The target is a parvulin-like PPIase from Bartonella.

Target sequence: MKFNFITLFLTSTLLASTNLGVMAQEGVKSVSNDLKTLEKASEKTVAPSHVMAVIDGKEVTAGQLDELALEINPGLARFSDEQRRITVLKAYLDMLALAKAAIKEGIDKSETYNKRMAVMRDNVLQQLYFKQTVVDQISDADLETLYKKEVAALPKEDEVKARHILVKTKKEAEAIIKRLNKGESFEEIAKKNSTDGSAAVGGDLGYFSHGQMVKPFEDAAFGLKVGEYTKKPVESPFGWHIIKIEDRRVKQPPVFDDVKEMLRTQLIKERYQKLIADLRKKIDVKYPDPNVTKLMQSLNQNEAPLSDETSDEEEAE

Starting binder sequence: MAVLARYLAVVRELRKKEGKDGKRVLEFEDEVKILKGLEKSGNIFDIYSFLRSLSDDDFERLYRYFR

Modelled complex:
Amino acid sequence: MKFNFITLFLTSTLLASTNLGVMAQEGVKSVSNDLKTLEKASEKTVAPSHVMAVIDGKEVTAGQLDELALEINPGLARFSDEQRRITVLKAYLDMLALAKAAIKEGIDKSETYNKRMAVMRDNVLQQLYFKQTVVDQISDADLETLYKKEVAALPKEDEVKARHILVKTKKEAEAIIKRLNKGESFEEIAKKNSTDGSAAVGGDLGYFSHGQMVKPFEDAAFGLKVGEYTKKPVESPFGWHIIKIEDRRVKQPPVFDDVKEMLRTQLIKERYQKLIADLRKKIDVKYPDPNVTKLMQSLNQNEAPLSDETSDEEEAE
Amino acid sequence: MAVLARYLAVVRELRKKEGKDGKRVLEFEDEVKILKGLEKSGNIFDIYSFLRSLSDDDFERLYRYFR
């Protein structure tokens, strides 16, 4: 299973385009009624190379319709391959028919068309440039370097491996401590006497770090040396604990392969931020309205390295 | 939005594959606040560990919100 950052960015950009979204939505409604009729006719699955239509002498394959569907409306993914392909083909034909009529009327030479196309041109250019200069330039070696950097920056925290015995009363816990002092097995006492679910495994809780247990338990556990158990019962909302430390280690970082794609996402973000900062220096910008100047300065200061990140909106796009 | 959604999608596939996830249950508003705070900290391993610690129900709820 692989994640496709380019598809994610393209989908987000296309969803922001109101005109494209509306055209696809209207096509989906019309074909949804037709699809109810077609559901009884065929459930055939065809290869992506299969020619679904020939439009003005040009072949349109099932695979091309699959690509178009994902770019136009991700909600079409809930349909079967054949339903999705037919839905998109009908919408594509309707779109082409309207576009041909618009060209005959000169709409493709209008000021409205030119203004909208200029924005769409720049959007396609920025998507391709981002892919070619950021996304495609990240190697596995780059990810390994980032991993090592993140491991080196990780705060050194201890983990402890502990067993415990949970009982209802302080007297019961004190009696158990006396039995441990006489050399009885912690594990066997836990199996026979603990009210906790870990009783079956001798009270074994495995490794844990700070913040994972209730505070009295945590404080007692991290205060013990390896091989020691609590000399006094420890109270918590669950009852009374006797705690033994089996091991102490430095908390381990995640395995590289488990975080590889998260590291890719982080590196993409970092390189994009540097790229856009450098490229923005080359754009001459003036704000005749001083309120716009103030708003833009506020946004830029919230991105400054000395400040915490601000609104979530800035990260999404 | 795009970054956190991507992190959740990556961890979601690991949770399906490995089954080594936690049982932590939190209020939804707290989960969102914690995750956004961890993103600001810049420590990707804390994000990973937090997302792996959640119960399946809490994780899927968070995934749907950021999707």
């Amino acid at each position: 299973m692989k994640f496709n950052f380019i598809t994610l960015f393209l989908t987000s950009t296309l969803l922001a385009s109101t005109n494209l979204g509306v055209m696809a939505q209207e096509g989906v409604k019309s074909v949804s009624n037709d699809l109810k009729t077609l559901e009884k006719a065929s459930e055939k699955t065809v290869a992506p190379s299969h020619v679904m239509a020939v439009i003005d002498g040009k072949e349109v394959t099932a695979g091309q319709l699959d690509e178009l569907a994902l770019e136009i409306n991700p909600g079409l993914a809930r349909f079967s391959d054949e339903q999705r392909r037919i839905t998109v083909l009908k919408a594509y034909l309707d779109m082409l028919a309207l576009a041909k009529a618009a060209i005959k009327e000169g709409i493709d030479k209008s000021e409205t068309y030119n203004k909208r196309m200029a924005v769409m041109r720049d959007n396609v250019l920025q998507q391709l440039y981002f892919k070619q200069t950021v996304v495609d330039q990240i190697s596995d070696a780059d990810l390994e370097t980032l991993y090592k950097k993140e491991v080196a920056a990780l705060p050194k925290e201890d983990e402890v491996k502990a067993r415990h015995i949970l009982v209802k009363t302080k007297k019961e816990a004190e009696a158990i401590i006396k039995r441990l002092n006489k050399g009885e097995s912690f594990e066997e006492i836990a199996k026979k006497n603990s009210t906790d679910g870990s009783a079956a495994v001798g009270g074994d809780l495995g490794y844990f770090s700070h913040g994972q247990m209730v505070k009295p338990f945590e404080d007692a556990a991290f205060g013990l040396k390896v091989g020691e158990y609590t000399k006094k019962p420890v109270e918590s909302p669950f009852g009374w604990h006797i705690i033994k430390i089996e091991d102490r280690r430095v908390k381990q970082p995640p395995v590289f392969d488990d975080v590889k794609e998260m590291l890719r996402t982080q590196l993409i973000k970092e390189r994009y931020q540097k790229l856009i900062a450098d490229l923005r220096k080359k754009i001459d910008v003036k704000y005749p309205d001083p309120n716009v100047t103030k708003l833009m300065q506020s946004l830029n200061q919230n991105e400054a390295p000395l400040s915490d990140e601000t609104s979530d909106e800035e990260e999404a796009e | 939005m795009a970054v956190l959604a991507r992190y959740l999608a990556v961890v979601r596939e690991l949770r399906k594959k490995e089954g080594k996830d936690g049982k932590r249950v939190l209020e939804f508003e707290d989960e969102v606040k914690i995750l956004k705070g961890l993103e600001k900290s810049g420590n990707i391993f804390d994000i990973y560990s937090f997302l792996r610690s959640l119960s399946d129900d809490d994780f899927e709820r968070l995934y749907r919100y950021f999707r």

All structures and binding effects here are computed rather than measured, and they may be mistaken.

The binder's Glu39, in helix 2, grazes the target's Lys269, while its loop residue Asn43 has no stable contact. If E39F+N43L were built, would it bind better than the starting design?

Prediction: Probably not; it should fall short. Phe39 only brushes the target's Lys269 and Asp312, Leu43 finds no partner, and the binder shifts. The likely problem is that two polar side chains become hydrophobic with little to bury them against.

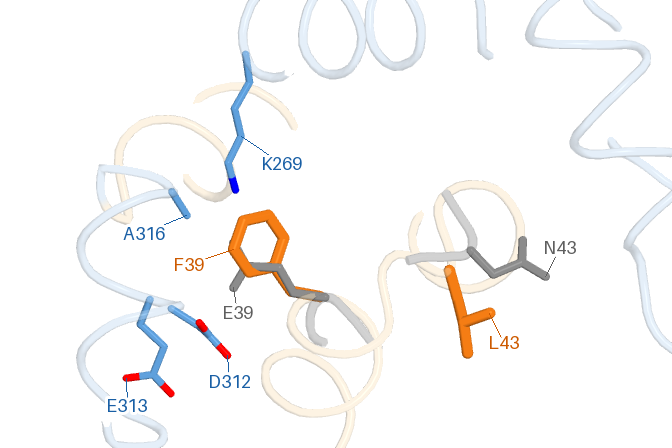
E39F+N43L near the target's Lys269, Asp312, Glu313 and Ala316, with old side chains in gray, new ones in orange and target residues in blue. Throughout, dashed lines are the polar contacts of just the one model drawn; the text goes by what most predictions agree on, which may be fewer bonds.

Phe45, in the binder's helix 3, nestles among the target's Tyr147, Glu150, Val151, Leu154, Pro253, Pro254 and Val259. Is F45Y bad news for binding?

Prediction: Yes, modelled binding suffers badly, and no reliable bound arrangement emerges. Tyrosine adds only a hydroxyl, but this largely hydrophobic pocket may offer it neither room nor a hydrogen-bond partner.

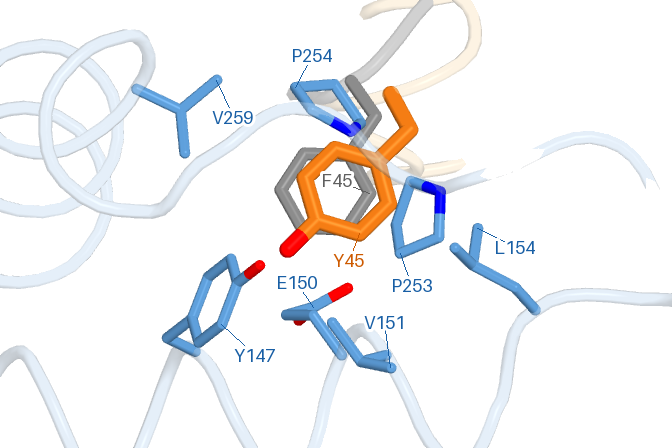
F45Y with the target's Tyr147, Glu150, Val151, Leu154, Pro253, Pro254 and Val259.

Glu18, in the binder's helix 1, lies close to the target's similarly charged Asp258. Is E18K a good or a bad idea for binding?

Prediction: Neither, really; computed binding holds about steady. Lys18 forms a salt bridge with Asp258, and the binder shifts so that its Val11 meets the target's Met262. An exposed charge pair may gain little over contact with water. The starting design remains the current lead.

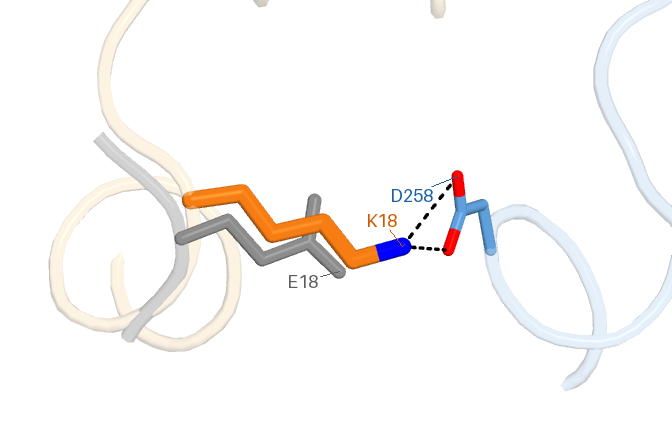
E18K beside the target's Asp258.

Tyr48, in the binder's helix 3, lies against the target's Pro254, Asp258, Val259 and Met262 and hydrogen-bonds to Asp258. Would Y48V hurt binding?

Prediction: Yes, it is expected to hurt. Val48 reaches only Met262. The binder moves, and its Lys17 picks up a salt bridge to Asp258, but this apparently cannot replace the broad ring and its hydroxyl.

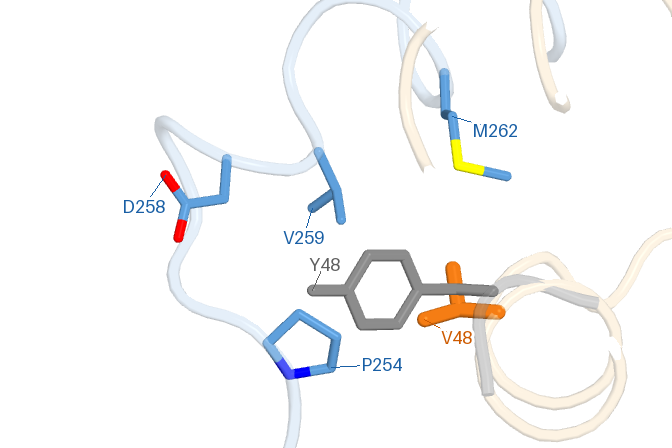
Y48V with the target's Pro254, Asp258, Val259 and Met262.

Lys23, in the loop after the binder's helix 1, has no lasting contact with the target. Would one expect K23N to bind less well than the current lead?

Prediction: No; one would expect better binding. Asn23 rests on the target's Val201. Elsewhere, the binder's Arg24 meets the target's Met213, and its Ile34 and the backbone of its Asp46 engage the target's Gln212. Asparagine is short and tolerates unusual backbone angles, so it may help the loop settle against this second surface. The variant becomes the current lead.

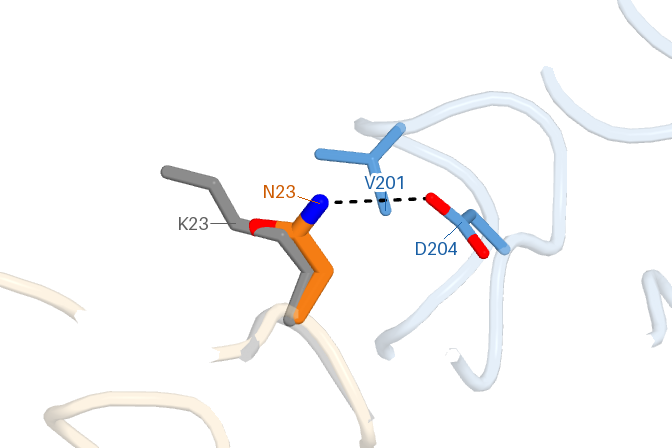
K23N near the target's Val201 and Asp204.

In the current lead, the binder's loop residue Val25 touches the target's Gly197, and its Glu18 still sits near the target's Asp258. What is the effect of E18K+V25L on binding?

Prediction: Positive. Leu25 packs against the target's Phe217, Phe238 and His241, and its backbone hydrogen-bonds to that of the target's Val214. Lys18 pairs with Asp258. As the binder repositions, its Asn23 bonds backbone to backbone with the target's Leu205, though some contacts with the target's Met213 are lost.

Since E18K alone changed little, the longer leucine reaching an aromatic pocket is the likelier cause, but V25L is not tested by itself. Both substitutions enter the current lead.

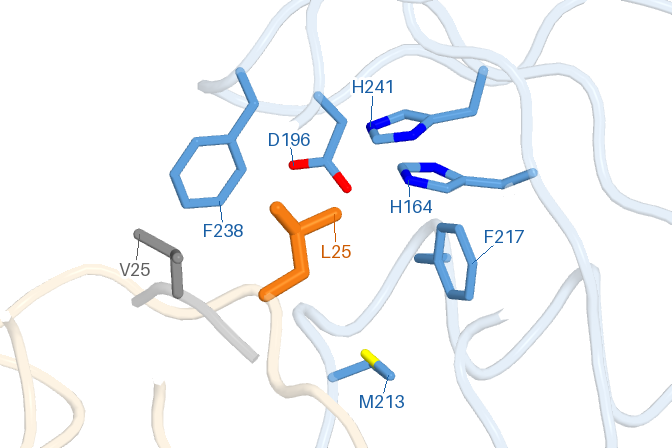
V25L with the target's His164, Asp196, Met213, Phe217, Phe238 and His241.

Val3, at the start of the binder's helix 1, leans on the target's Lys269. If V3T were built, would it outdo the current lead?

Prediction: Probably not; it should fall far short, and no dependable placement is found. Threonine trades a methyl for a hydroxyl, which may suit the hydrocarbon stretch of the lysine poorly. So modest a contact does not explain the size of the drop.

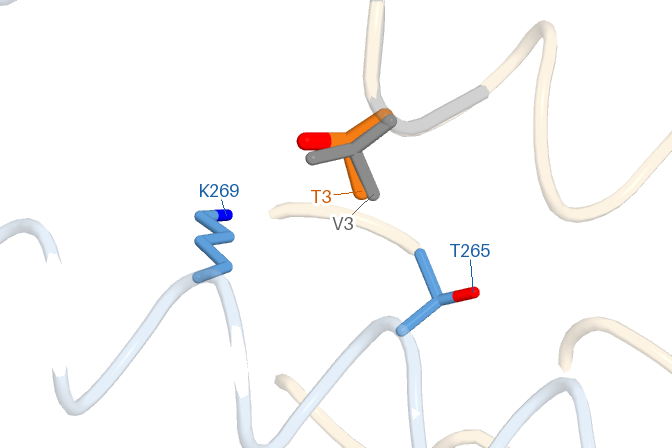
V3T near the target's Thr265 and Lys269.

The binder's Tyr7, in helix 1, covers the target's Met262 and Thr265, and its Arg24 hydrogen-bonds to the backbone of the target's Gln212. Its Ile34, in helix 2, skims the target's Gly211, and its Phe45 fills the pocket by the target's Tyr147. Does Y7I+R24L+I34T+F45Y spell trouble for binding?

Prediction: Yes, computed binding suffers heavily, and the position of the binder becomes uncertain. F45Y was similarly damaging alone and could be enough to explain this, so the other substitutions cannot be judged.

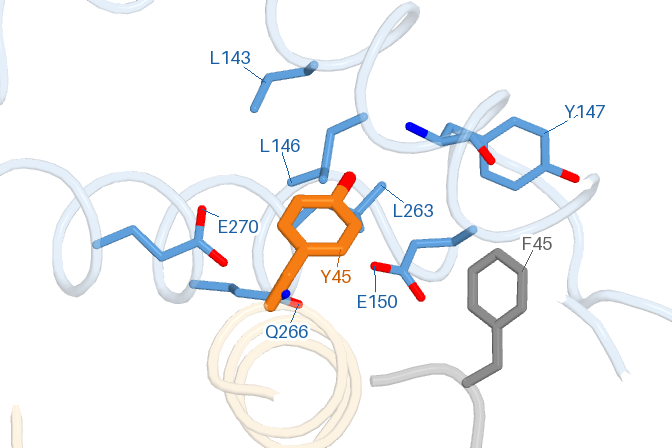
F45Y, with the variant overlaid on the earlier design's position, near the target's Leu143, Tyr147, Glu150, Leu263 and Gln266.

The binder's Ala2 makes no steady contact, and its Val10, in helix 1, rests on the target's Glu261 and Met262. Its Arg24 bonds to the target's Gln212, and its Ile34 grazes the target's Gly211. Is A2S+V10Q+R24A+I34K a good or a bad idea?

Prediction: A good idea; modelled affinity rises. Gln10 keeps the packing and adds hydrogen bonds to the target's Thr265 and the backbone of Glu261. Ala24 gives up the arginine's bond but still touches Gln212, whose backbone now pairs with that of the binder's Leu25. Lys34 lies against Gly211, and Ser2 stays free.

Glutamine plausibly suits a partly polar helix face, and alanine may let the loop sit closer, but no substitution can be credited individually. All four pass into the current lead.

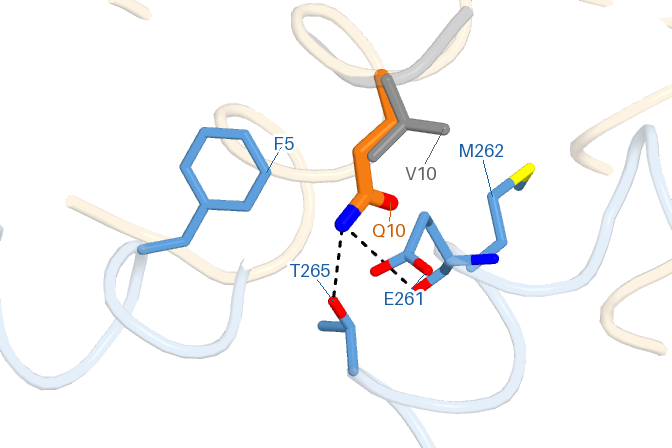
V10Q with the target's Phe5, Glu261, Met262 and Thr265.

The binder's Lys18 and Asp46 form salt bridges with the target's Asp258 and Lys251, respectively. Its Tyr48 spans the target's Pro254, Asp258, Val259 and Met262, while its Lys36 has no regular partner. Would K18E+K36M+D46Q+Y48E weaken binding?

Prediction: Yes, it is expected to weaken it greatly, and no convincing complex forms. The substitutions remove both charge pairs and put acids at two positions that faced Asp258. Losing the tyrosine ring is a strong suspect, given Y48V, but the effects cannot be separated.

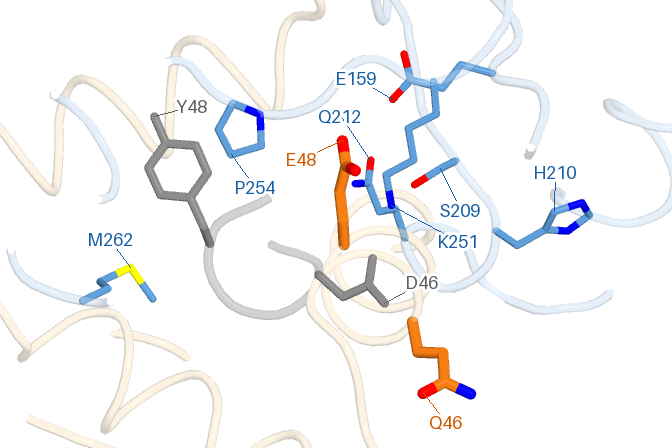
Y48E and D46Q, overlaid on the earlier design's position, near the target's His210, Gln212, Lys251, Pro254 and Met262.

The binder's Leu25 packs against the target's Met213 and Phe238 and makes backbone hydrogen bonds with the target's Gln212 and Val214. Glu27, in the same loop, touches the target's Pro237. Would one expect L25T+E27I to bind less well than the current lead?

Prediction: Yes, weaker binding is expected. Thr25 scarcely reaches Phe238 and loses the backbone bonds, while Ile27 settles on Phe238. The binder shifts, and its Asn23 lets go of the target's Leu205. A short, polar threonine probably anchors the loop less well than leucine, although E27I may contribute.

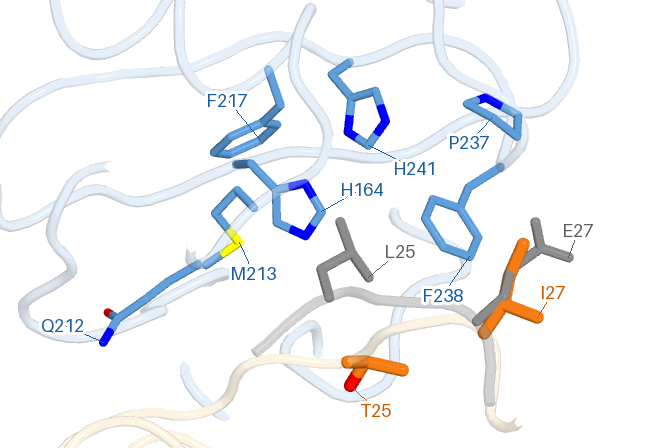
L25T+E27I with the target's Gln212, Met213, Phe217, Pro237 and Phe238.

Lys40, in the binder's helix 2, has no persistent target contact in the current lead. How does K40E affect binding?

Prediction: Neutral. Glu40 finds no partner either, so the charge reversal probably plays out mostly in solvent. The current lead keeps Lys40.

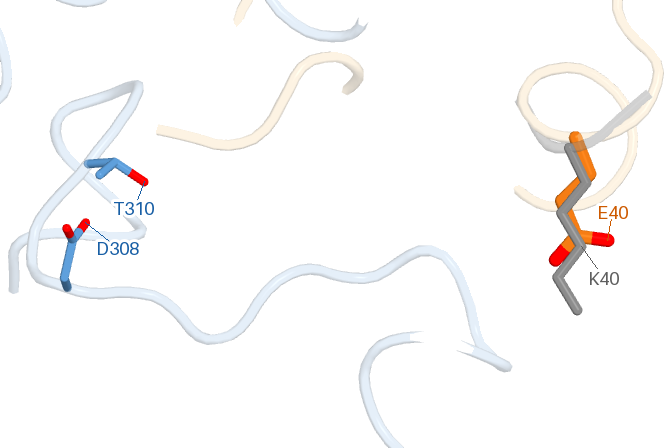
K40E near the target's Asp308 and Thr310.

The binder's Lys18 pairs with the target's Asp258, which the binder's Arg52, in helix 3, also just touches. If K18M+R52E were built, would it beat the current lead?

Prediction: Probably not; it should bind more weakly. Met18 only grazes Asp258, and Glu52 has no steady contact. The salt bridge showed little value when E18K was tried alone, so the loss may come from R52E, or from removing both positive charges near the aspartate at once.

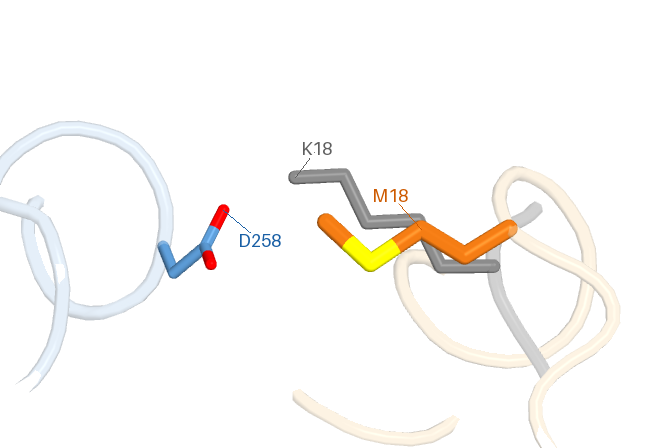
K18M beside the target's Asp258.

The binder's Val3 now makes only glancing contact with the target's Thr265 and Lys269. Is V3I bad news for binding?

Prediction: No, the news is neutral, with computed binding about unchanged. Ile3 packs more fully against both residues. Taken with V3T, this suggests that the position prefers a nonpolar side chain but gains little from a larger one. The current lead keeps Val3.

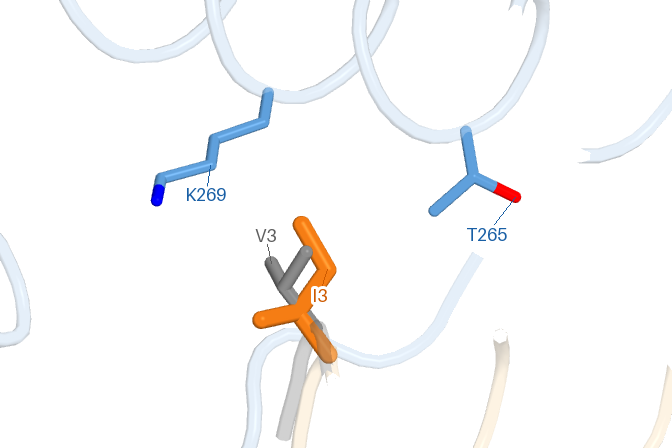
V3I with the target's Thr265 and Lys269.

In the binder's loop, Asn23 hydrogen-bonds to the backbone of the target's Leu205, and Leu25 pairs with the backbone of the target's Gln212 and Val214. The binder's Leu26 lies along the target's Gln212, Met213 and Val214, and its Glu27 touches the target's Pro237. Is N23H+L25P+L26K+E27V a good or a bad idea?

Prediction: A bad idea; modelled binding drops sharply. The binder shifts and those hydrogen bonds disappear. His23 moves to the target's Val201 and Asp204, Pro25 keeps only Met213, Lys26 loses contact, and Val27 meets the target's Phe238. Proline has no backbone NH to donate, and lysine is a poor substitute for a packed leucine, so several changes probably combine to loosen the loop.

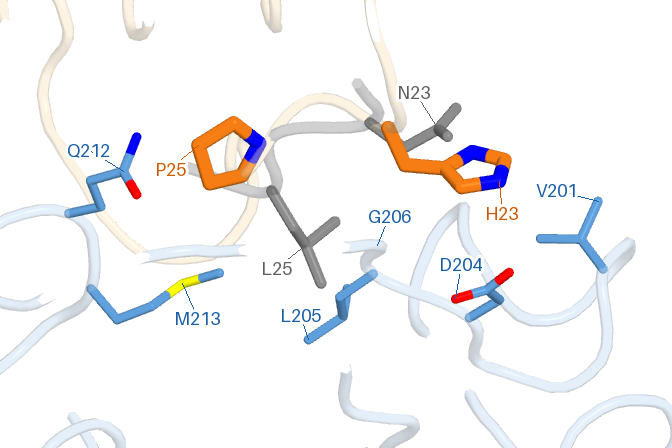
L25P and N23H with the target's Val201, Asp204, Leu205, Gly206, Gln212 and Met213.

The binder's Gln10 hydrogen-bonds to the target's Glu261 and Thr265, and its Ile44, in helix 3, packs against the target's Glu150 and Met262. Its Leu25 sits on the target's Met213 and Phe238, and its Glu27 on the target's Pro237. Would Q10E+L25G+E27D+I44F hurt binding?

Prediction: Yes, it is expected to hurt a great deal. Gly25 keeps a backbone bond to the target's Gln212 but has no side chain to pack, and Asp27 moves to Phe238. Glu10 still bonds to Thr265 but loses the bond to Glu261, now a neighbor of like charge. Phe44 contacts the target's Val259, Met262 and Leu263, while the binder's Tyr48 loses its bond to the target's Asp258. Losing Leu25 fits the other results at that position, though crowding by Phe44 could also matter.

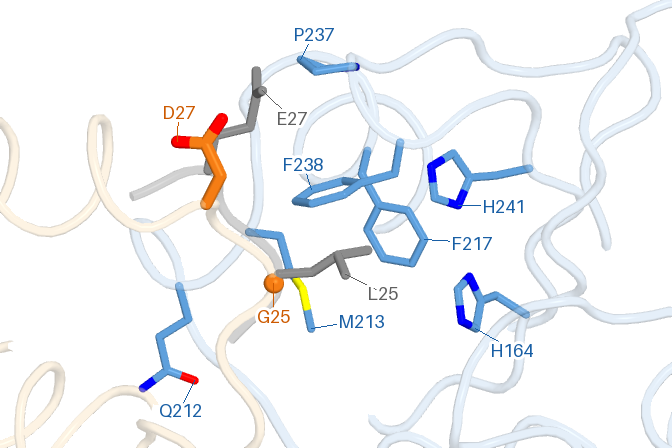
L25G and E27D with the target's Gln212, Met213, Phe217, Pro237 and Phe238.

The best design overall carries A2S+V10Q+E18K+K23N+R24A+V25L+I34K. It is predicted to bind far better than the starting design, with a confidently modelled interface.

Final binder sequence: MSVLARYLAQVRELRKKKGKDGNALLEFEDEVKKLKGLEKSGNIFDIYSFLRSLSDDDFERLYRYFR

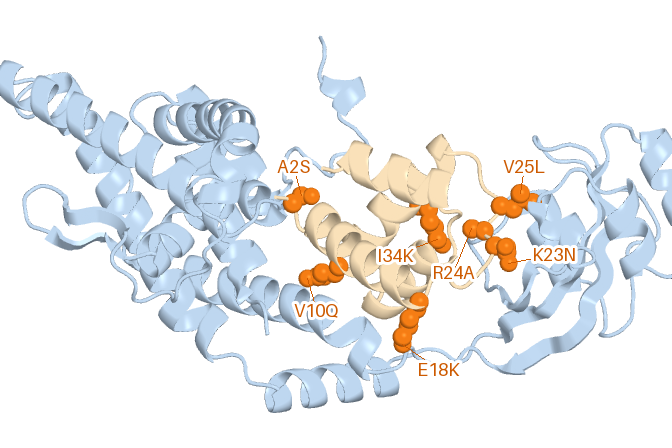
The whole final complex, with the target in pale blue, the binder in pale orange and the side chains that differ from the start as orange spheres.

The predictions favor a binder that holds two areas of this target. At the first, they favor Phe45 in the hydrophobic pocket by the target's Tyr147, Val151 and Pro254, and Tyr48 reaching across to the target's Asp258. The binder's Tyr7, Val11, Ile44 and Ile47 surround the target's Met262, with Gln10 supplying hydrogen bonds alongside. A small nonpolar residue suits binder position 3, and positive charge near Asp258 appears compatible, though the Lys18 salt bridge alone brings no clear gain.

At the second area, they favor a loop with Asn23 by the target's Leu205, and Leu25 and Leu26 packed along the target's Gln212 to Val214, with Leu25 also making backbone hydrogen bonds and reaching the target's Phe238. They disfavor a hydroxyl at binder position 3 or 45 and a small side chain at 48. On the less direct evidence of combined substitutions, they also disfavor threonine, proline or glycine at 25, added acids near Asp258, and hydrophobic side chains with nothing to pack against.